The starting design was an antibody Fv modelled against a bacterial ribosomal subunit interface protein.

Target: MSPVQITIKDVPASHVLEARILKKSAKLKHFFRHIIHCRIVVSLAQKHKQQGQLYSIHIDTAVPGKRFVITRKTSEDVYVAMRDAFKALERKLEEHTRKCQGRVKAHLGVLQNSL

Starting design: VH: QVQLQESGPGLVAPSQSLSITCTVSGFSLSRSEINWVRQPPGKGLEWLGMIQHDGSTAYNSALKSRLSISKDNSKSQVFLKMNSLHTDDTARYYCARFSTGGFGYWGQGTTVTVSS VL: DIVLTQSPASLSASVGETVTITCRASGNLGLVVAWYQQKQGKSPQLLVYYASRLKDGVPSRFSGSGSGTQYSLKINSLQPDDFGSYYCQHHDTTVTFGGGTKLEIK

Computed backbone of the complex, before any changes:
């Protein structure tokens, strides 16, 4: 039972940030019970940019027979980048679920409303 | 190589203030989160508060009105101040560095006795 | 604030036995759970993080599990060096420890 891996690169360690990532991952697994692993990388994008600090989120998630990768959701606010990355992943997971069940609609609404 | 060491007054009278210094080495405070934890004799661990890399803080809600955490990155020191001491504040006081998922590095702790 | 209730408060076991310590929460912890070992006179040491991940160097006879509001630390094949106190921890904006479990080796 170690399906969630969190890697934080070039971003100072924070228990608040880690808790937020882990709680979003746990909620995701609650609604999509077939997830095999979920690897999340939080990094500080680019030292050369003149715009403050840009955070980058990468998520690699596997279910039986399929793998989903969310690359490079960025923001000056790491929590915004994280929210956007997880929303993108939820959409892909919900689309896959609809394909497997032949149904479209219900699951997207439930996940968004739980925020 | 990562080390934290607490230094405090030992004995303090009630109603006075407590000041403890956590001196660190082997890592940079400007990129680290430091937490304060205390343990009364024979009892469990109680989180007091923390200071993040950028200087922002959070505190135990029950103790918040009496606590202040600050740091000096250039001296590699973190400071805990607690006002209006009671005898119930007698404890071993630790500083600890947050690492992946928890507090991976701890000081040895310093005992503070509040007695009149 | 989240309240963590650890059980049992104390327990005795023989070398070679398997023991389980539980941590129950007043709300969903979202796998944000760590376990610490504290030997008498020493600082706490991190054993498990993210509910089930072993810190490097921790023997594989330790394992963490759980979800939602209930989490456990299991110690297989208890060794003499395992006696001491064990604490669960949750963190969010603030940090909360469980009340602790004292493990005595017979």
């Amino acid at each position: 039972m170690s399906p969630v891996q969190i890697t934080i690169k070039d971003v100072p360690a924070s228990h608040v940030l880690e808790a937020r990532i882990l709680k979003k991952s746990a909620k995701l697994k609650h609604f999509f019970r077939h997830i095999i692993h979920c690897r999340i990388v939080v990094s500080l994008a680019q030292k050369h940019k003149q715009q403050g600090q840009l955070y980058s989120i990468h998520i690699d998630t596997a279910v039986p027979g399929k793998r989903f990768v969310i690359t490079r959701k960025t923001s000056e606010d790491v929590y915004v980048a994280m929210r956007d990355a997880f929303k993108a992943l939820e959409r892909k997971l919900e689309e896959h679920t609809r394909k497997c069940q032949g149904r479209v609609k219900a699951h997207l609404g439930v996940l968004q409303n739980s925020l | 190589q990562v080390q934290l060491q607490e230094s405090g007054p030992g004995l303090v009278a009630p109603s006075q203030s407590l000041s403890i210094t956590c001196t660190v080495s082997g890592f940079s405070l400007s990129r680290s989160e430091i937490n304060w934890v205390r343990q009364p004799p024979g009892k469990g661990l109680e989180w007091l508060g923390m200071i993040q890399h950028d200087g922002s803080t959070a505190y135990n809600s029950a103790l918040k009105s009496r606590l202040s955490i600050s740091k000096d990155n250039s001296k590699s020191q973190v400071f805990l101040k607690m006002n209006s001491l009671h005898t119930d504040d007698t404890a071993r006081y630790y500083c600890a560095r947050f690492s992946t998922g928890g507090f991976g590095y701890w000081g040895q702790g310093t005992t503070v006795t509040v007695s009149s | 604030d989240i309240v963590l209730t650890q059980s049992p408060a104390s327990l005795s076991a023989s070398v070679g036995e398997t023991v389980t310590i539980t941590c129950r929460a007043s709300g969903n912890l979202g796998l944000v759970v760590a376990w610490y070992q504290q030997k008498q006179g020493k600082s706490p040491q991190l054993l498990v993080y993210y509910a089930s991940r072993l810190k490097d160097g921790v023997p594989s006879r330790f394992s963490g599990s759980g979800s939602g509001t209930q989490y456990s630390l299991k110690i297989n094949s208890l060794q003499p060096d395992d006696f001491g106190s064990y604490y669960c921890q949750h963190h969010d904006t603030t940090v909360t420890f469980g009340g602790g479990t004292k493990l005595e080796i017979k």

Numbering is sequential along each chain; binder residues are marked VH or VL, and unmarked residues belong to the target. The Fv sat on the target helix running from His15 to Ala26. Both chains surrounded His15, while VH also covered the preceding loop, Pro12 to Ser14. VL followed the helix and reached Val4 and Ile6 near the target's N-terminus. All structures and effects on binding here are computed, reflecting how a structure prediction model judged the interface, and none was measured.

## Trial 1

VH F98H + VL V32F replaced VH Phe98, which lay against Ala13, Ser14, His15 and Glu18, and VL Val32, which touched Ala19, Leu22 and Lys23. The predicted effect was negative. VH His98 hydrogen-bonded to Glu18, but VL Phe32 left Lys23 and the Fv shifted, losing the VH His53 contact with Pro12. The bulkier VL side chain may have displaced it.

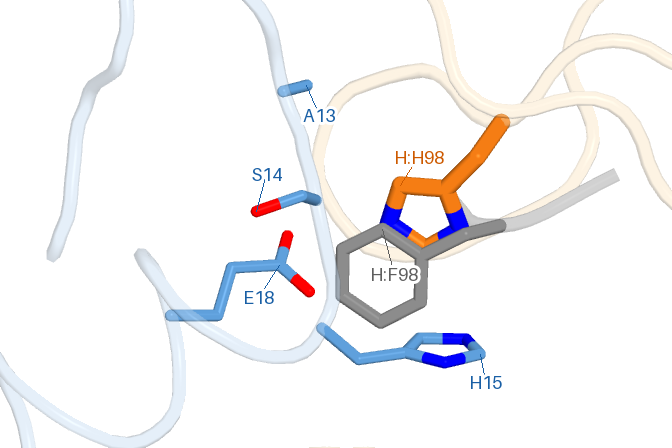
VH F98H is shown with the old side chain gray, the new one orange, and target Ala13, Ser14, His15 and Glu18 blue. Dashes in these pictures mark polar contacts in a single prediction; the text follows the consensus of the predictions, so the two can differ.

## Trial 2

VH H53M + VH G101I + VL R53L altered residues that respectively touched Pro12, made a backbone hydrogen bond to Glu18, and bonded to the Val4 backbone. The predicted effect was strongly negative. No reliable pose emerged; one possibility is that isoleucine could not fit where glycine had approached the helix.

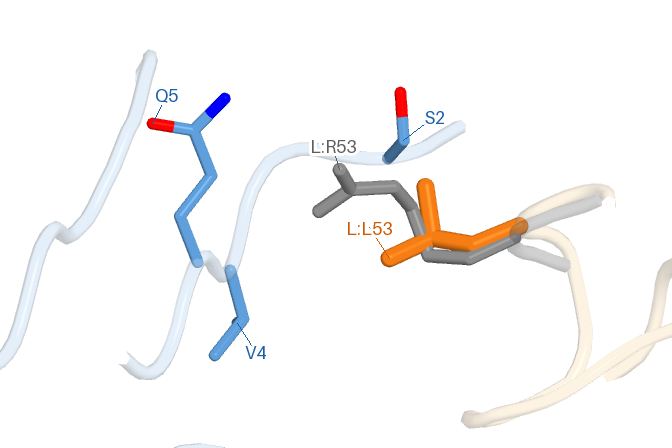
VL R53L is overlaid on the earlier pose beside Ser2, Val4 and Gln5.

## Trial 3

VH F98T + VL Y50L + VL S52G removed the VH ring beside His15 and the VL ring that touched Ile6 and Leu22 and hydrogen-bonded to Glu18. VL Ser52 had no stable contact. The prediction was strongly negative, and the Fv could not be placed confidently. The smaller side chains probably left gaps, and leucine cannot replace tyrosine's hydrogen bond.

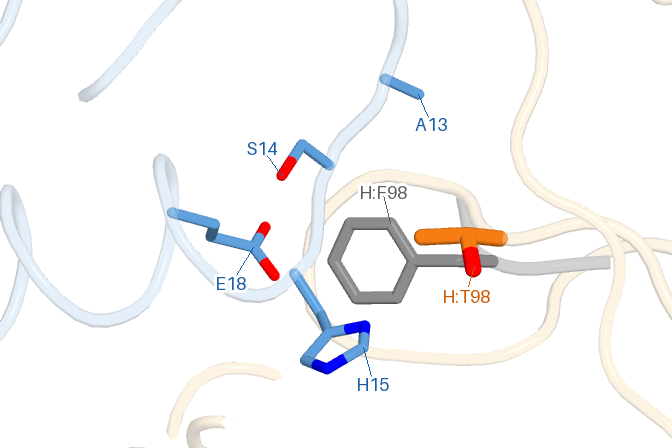
VH F98T appears with Ala13, Ser14, His15 and Glu18.

## Trial 4

VH F98L + VL S52G + VL R53N changed the same VH ring, the unengaged VL serine and the VL arginine bonded to Val4. The predicted effect was negative. The Fv moved, taking VH Leu98 to Asp77 and Val80, and neither new VL residue held a contact. Hydrophobicity alone may be insufficient at VH 98.

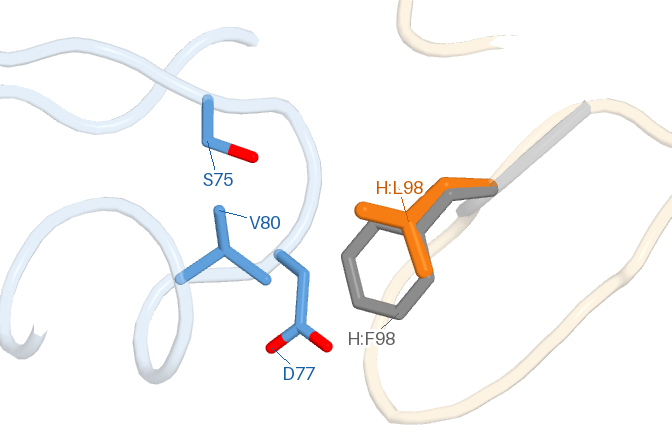
VH F98L is shown near Ser75, Asp77 and Val80, with the old binder overlaid on the new pose.

## Trial 5

VH E33N + VH H53N replaced the glutamate that hydrogen-bonded to the backbone and side chain of His15, and the histidine resting on Pro12. The pair had a strongly negative predicted effect. Without a dependable pose, the cause could not be traced to either substitution.

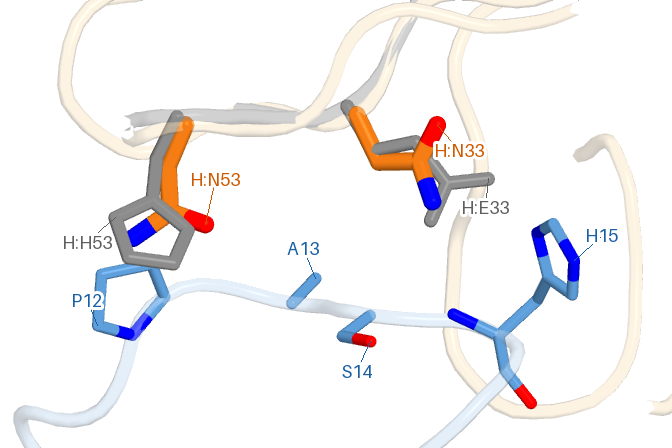
VH E33N + VH H53N is overlaid on the earlier pose beside Pro12 to His15.

## Trial 6

VH E33V + VH T100H + VL S52V changed the glutamate bonded to His15, a threonine grazing Glu18 and the unengaged serine. The predicted effect was positive, and all three entered the baseline.

VH Val33 packed against Ala13 and His15, VL Val52 reached Met1, and VH His100 still only grazed Glu18. VH Asn35 gained a hydrogen bond to His15 and VH Arg31 a backbone-to-backbone bond with Ala13, although VH Gln52 lost its bond to Ser14. A compact nonpolar residue at VH 33 may have let the target loop settle better, but its contribution was not isolated.

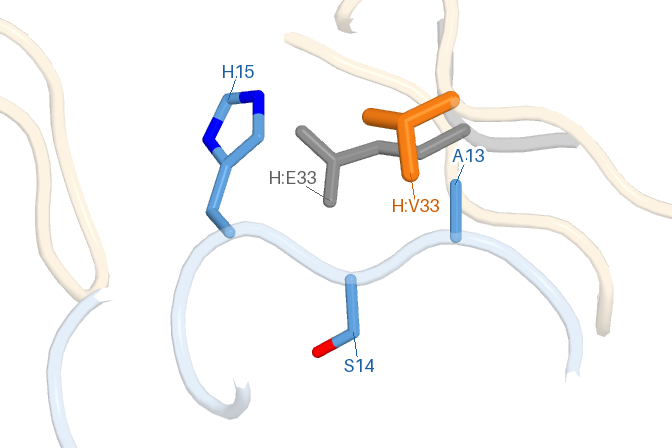
VH E33V is shown beside Ala13, Ser14 and His15.

## Trial 7

VH V33Y + VH M50F + VL V32A enlarged two side chains touching His15 and shortened the one against Ala19, Leu22 and Lys23. A strongly negative effect was predicted, with no trustworthy pose. Crowding around His15 and lost packing along the helix were both plausible causes.

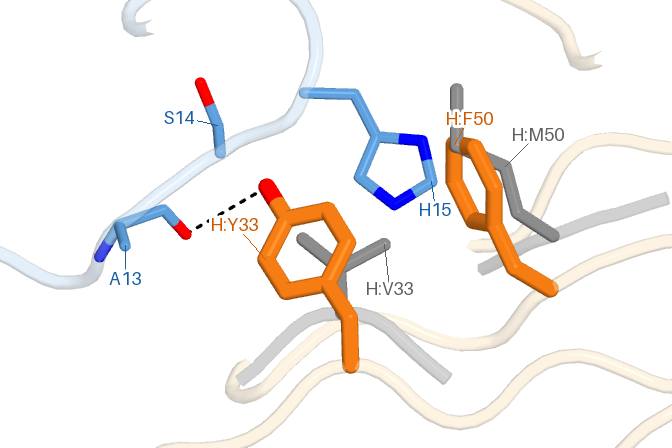
VH V33Y + VH M50F appears with Ala13, Ser14 and His15.

## Trial 8

VL Y50V + VL D92N replaced the tyrosine contacting Ile6, Glu18 and Leu22, and the aspartate salt-bridged to Lys23. The predicted effect was strongly negative, and the placement was uncertain. Valine lacks tyrosine's reach and hydroxyl, and asparagine has no charge, so both polar links were probably weakened.

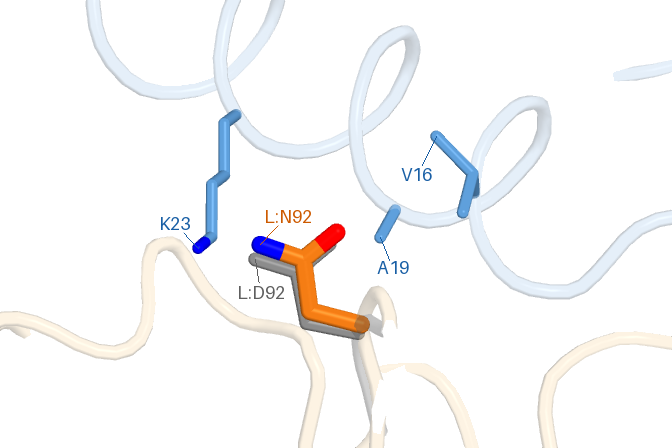
VL D92N is shown with Val16, Ala19 and Lys23.

## Trial 9

VH F98W + VH G101P + VL R53E changed the ring against Ser14, His15 and Glu18, the glycine bonded to Glu18 and the arginine bonded to Val4. The prediction came out negative. VH Trp98 hydrogen-bonded to Glu18, but VH Pro101 lost its bond, as expected without a backbone NH. VL Glu53 only brushed Pro3, and VH Val33 left Ala13 and His15. These losses apparently outweighed the gains.

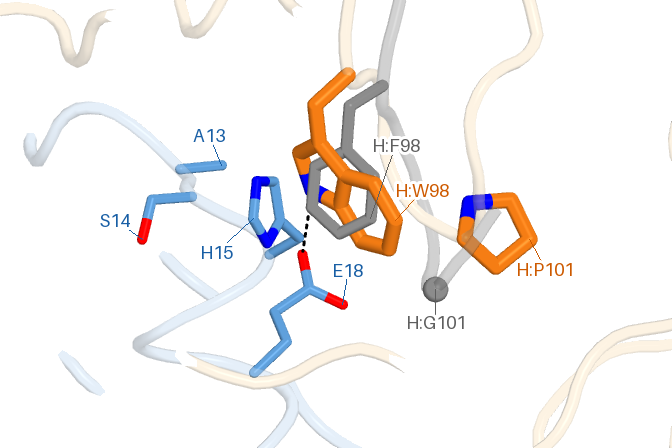
VH F98W + VH G101P appears beside Ala13, Ser14, His15 and Glu18.

## Trial 10

VH H100S + VL H91L replaced two histidines: the first grazed Glu18, while the second touched His15 and Ala19 and bonded to the His15 backbone. The predicted effect was positive, and both substitutions joined the baseline. VH Ser100 remained peripheral, and VL Leu91 kept only the packing against His15. The contacts did not explain the gain, though leucine may be less costly to bury than histidine.

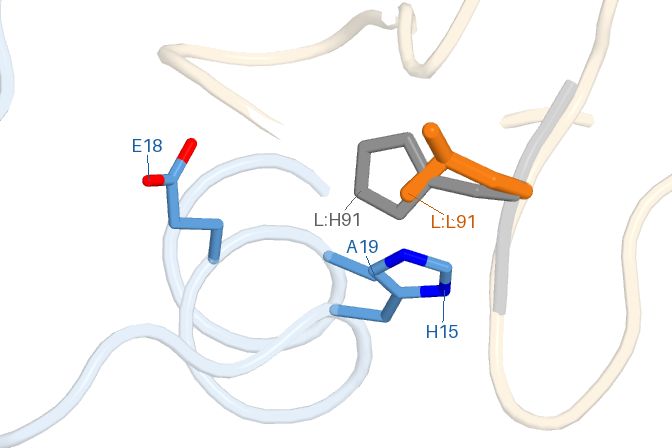
VL H91L is shown with His15, Glu18 and Ala19.

## Trial 11

VL R53T + VL L91I exchanged the arginine that touched Pro3 and bonded to Val4, and the leucine against His15. With a positive predicted effect, this variant became the baseline. VL Thr53 only skimmed Pro3 and Val4, while VL Ile91 stayed against His15. The Val4 bond thus appeared dispensable, but no new contact accounted for the improvement.

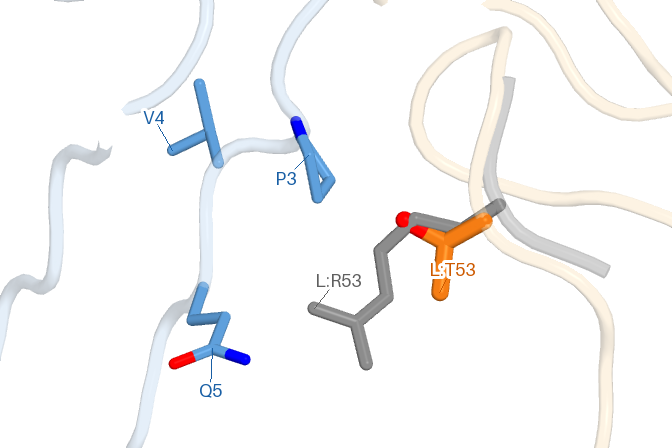
VL R53T appears beside Pro3, Val4 and Gln5.

## Trial 12

VH N35E + VH F98S altered the asparagine hydrogen-bonded to His15 and the ring against Ser14, His15 and Glu18. The predicted effect was strongly negative, and no reliable pose was found. Serine probably left a cavity, while glutamate may have put a charge in a confined space.

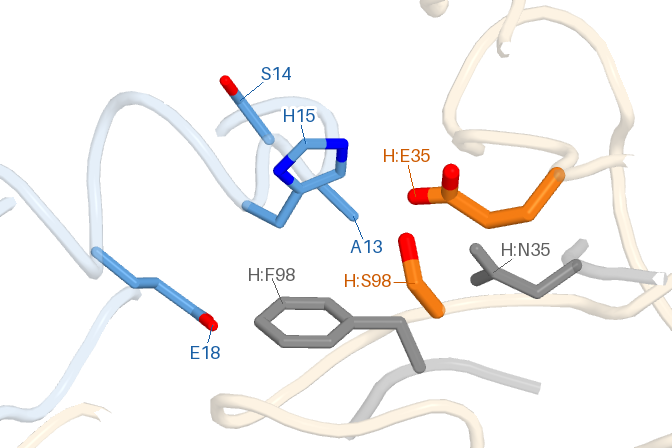
VH N35E + VH F98S is shown with Ala13, Ser14, His15 and Glu18.

## Trial 13

VH G101S + VL T53L changed the glycine whose backbone bonded to Glu18 and the threonine skimming Pro3 and Val4. The prediction was strongly negative, leaving the pose unresolved. VH 101 may have no room for a side chain, although VL Leu53 was present both here and in trial 2 and could also be responsible.

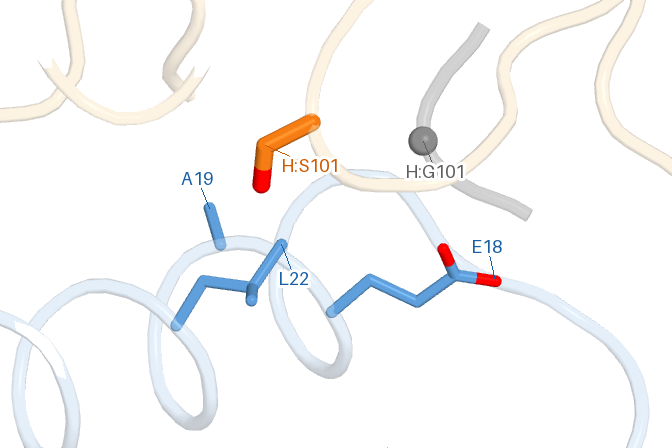
VH G101S appears with Glu18, Ala19 and Leu22.

## Trial 14

VH F98L + VL G30R + VL V32F replaced the ring beside His15, a glycine lightly touching Leu22, Lys23 and Ala26, and the valine on Ala19, Leu22 and Lys23. Together they had a strongly negative predicted effect and gave no credible placement. Besides the loss of the VH ring, added bulk and a positive charge near Lys23 may have contributed.

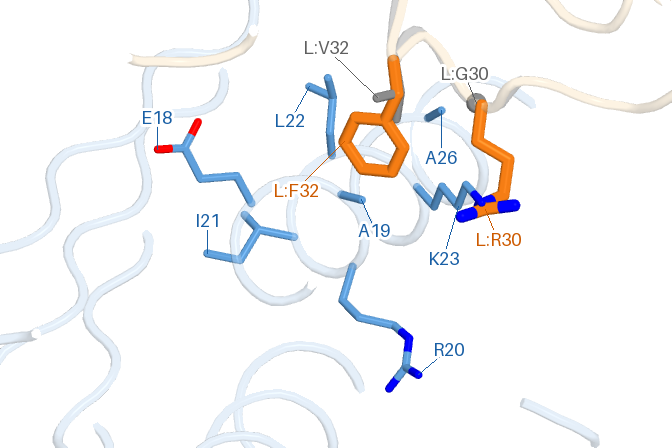
VL G30R + VL V32F is overlaid on the earlier pose beside Glu18 to Lys23 and Ala26.

## Trial 15

VH V33E + VL V52S + VL T53R restored three starting residues. In the baseline, VH Val33 touched Ala13 and His15, VL Val52 now rested on Pro3, and VL Thr53 skimmed Pro3 and Val4. The predicted effect was strongly negative. VH Glu33 regained its hydrogen bonds to His15, but VH Asn35 lost its own, and neither restored VL residue held a contact. The recovered bonds apparently did not compensate for these losses.

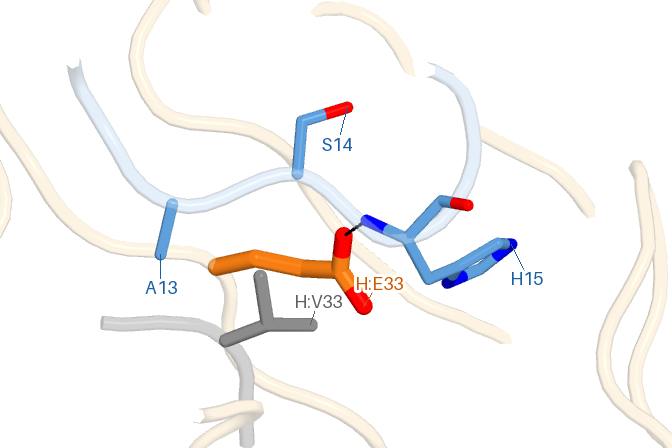
VH V33E is shown beside Ala13, Ser14 and His15.

## Trial 16

VH R31Q + VH H53V + VH F103N changed the arginine that touched Pro12 and bonded to the Asp10 and Ala13 backbones, the histidine on Pro12, and a phenylalanine grazing His15. A strongly negative effect was predicted. VH Gln31 kept only the Ala13 bond, VH Val53 stayed on Pro12, and VH Asn103 had no stable contact. VH Phe98 lost Ser14 and Glu18, perhaps because VH Phe103 had supported it.

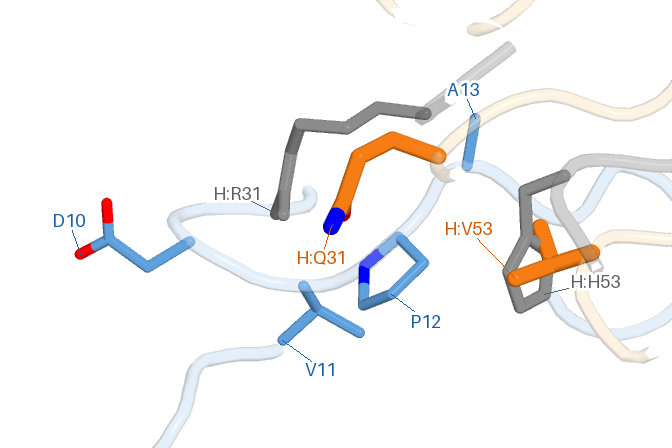
VH R31Q + VH H53V appears with Asp10 to Ala13.

## Trial 17

VH V33D + VL V52S + VL T53R replaced the valine on Ala13 and His15 and the two VL residues beside Pro3. The predicted effect was strongly negative. VH Asp33 and VL Arg53 bonded to the His15 and Val4 backbones respectively, but VH Arg31 lost its bonds to Asp10 and Ala13. As in trial 15, an acid at VH 33 may have seated the loop less well, though both trials shared the VL substitutions.

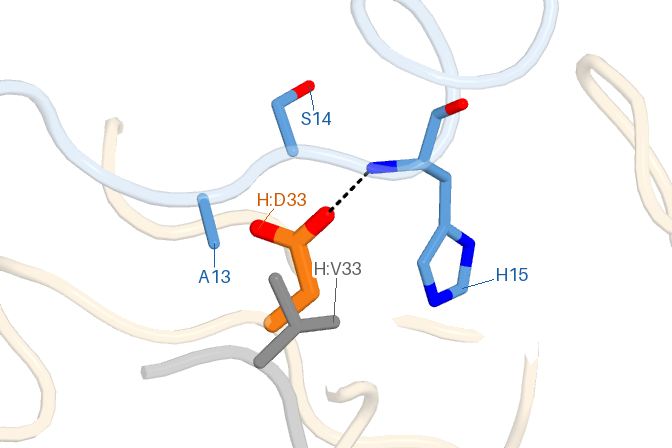
VH V33D is shown with Ala13, Ser14 and His15.

## Trial 18

VH R31L + VL L31F changed the arginine spanning Asp10, Pro12 and Ala13, and the leucine touching Met1 and Ala26. The prediction was negative. VH Leu31 retained Pro12 and Ala13 but lost the hydrogen bond to Asp10, while VL Phe31 added Leu22. The extra packing seemingly did not repay the lost bond.

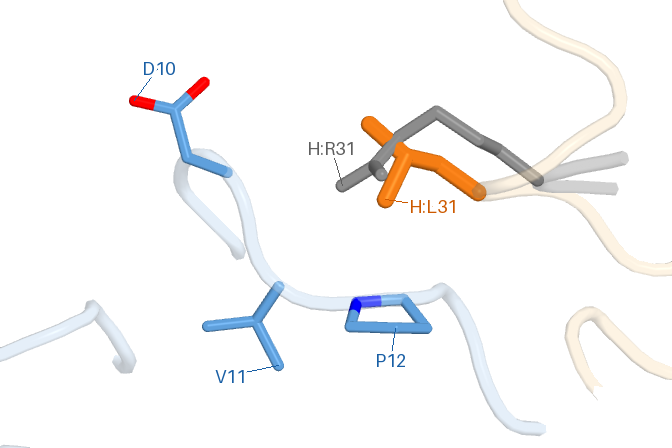
VH R31L appears beside Asp10, Val11 and Pro12.

## The final design and what the target favors

The best design was the baseline from trial 11, carrying VH E33V + VH T100S + VL S52V + VL R53T + VL H91I. Relative to the start, the predicted effect was strongly positive, and the interface was modelled with confidence.

Final design: VH: QVQLQESGPGLVAPSQSLSITCTVSGFSLSRSVINWVRQPPGKGLEWLGMIQHDGSTAYNSALKSRLSISKDNSKSQVFLKMNSLHTDDTARYYCARFSSGGFGYWGQGTTVTVSS VL: DIVLTQSPASLSASVGETVTITCRASGNLGLVVAWYQQKQGKSPQLLVYYAVTLKDGVPSRFSGSGSGTQYSLKINSLQPDDFGSYYCQHIDTTVTFGGGTKLEIK

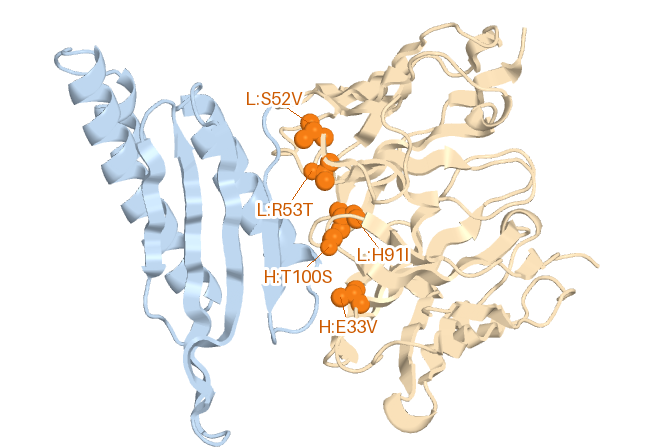
The final complex is shown with the target pale blue, the binder pale orange, and side chains that differ from the start as orange spheres.

The predictions favor a mostly nonpolar pocket around His15: a small valine at VH 33, methionine at VH 50, phenylalanine at VH 98 and a branched aliphatic residue at VL 91, with VH Asn35 supplying a hydrogen bond. Along the helix, they favor the VH Gly101 backbone and VL Tyr50 as partners for Glu18, a compact VL Val32 against Ala19 and Leu22, and an acid at VL 92 for Lys23. At the edges, VH Arg31 and VH His53 hold the loop around Pro12, and VL Val52 covers Pro3.

Because substitutions were always combined, these preferences remain inferences. The predictions argue against replacing VH Phe98, VH Gly101, VH Arg31 or VL Tyr50, resizing VL Val32, or placing an acidic or bulky residue at VH 33. Adding a hydrogen bond did not reliably improve predicted binding, and a close fit around His15 appeared to matter more.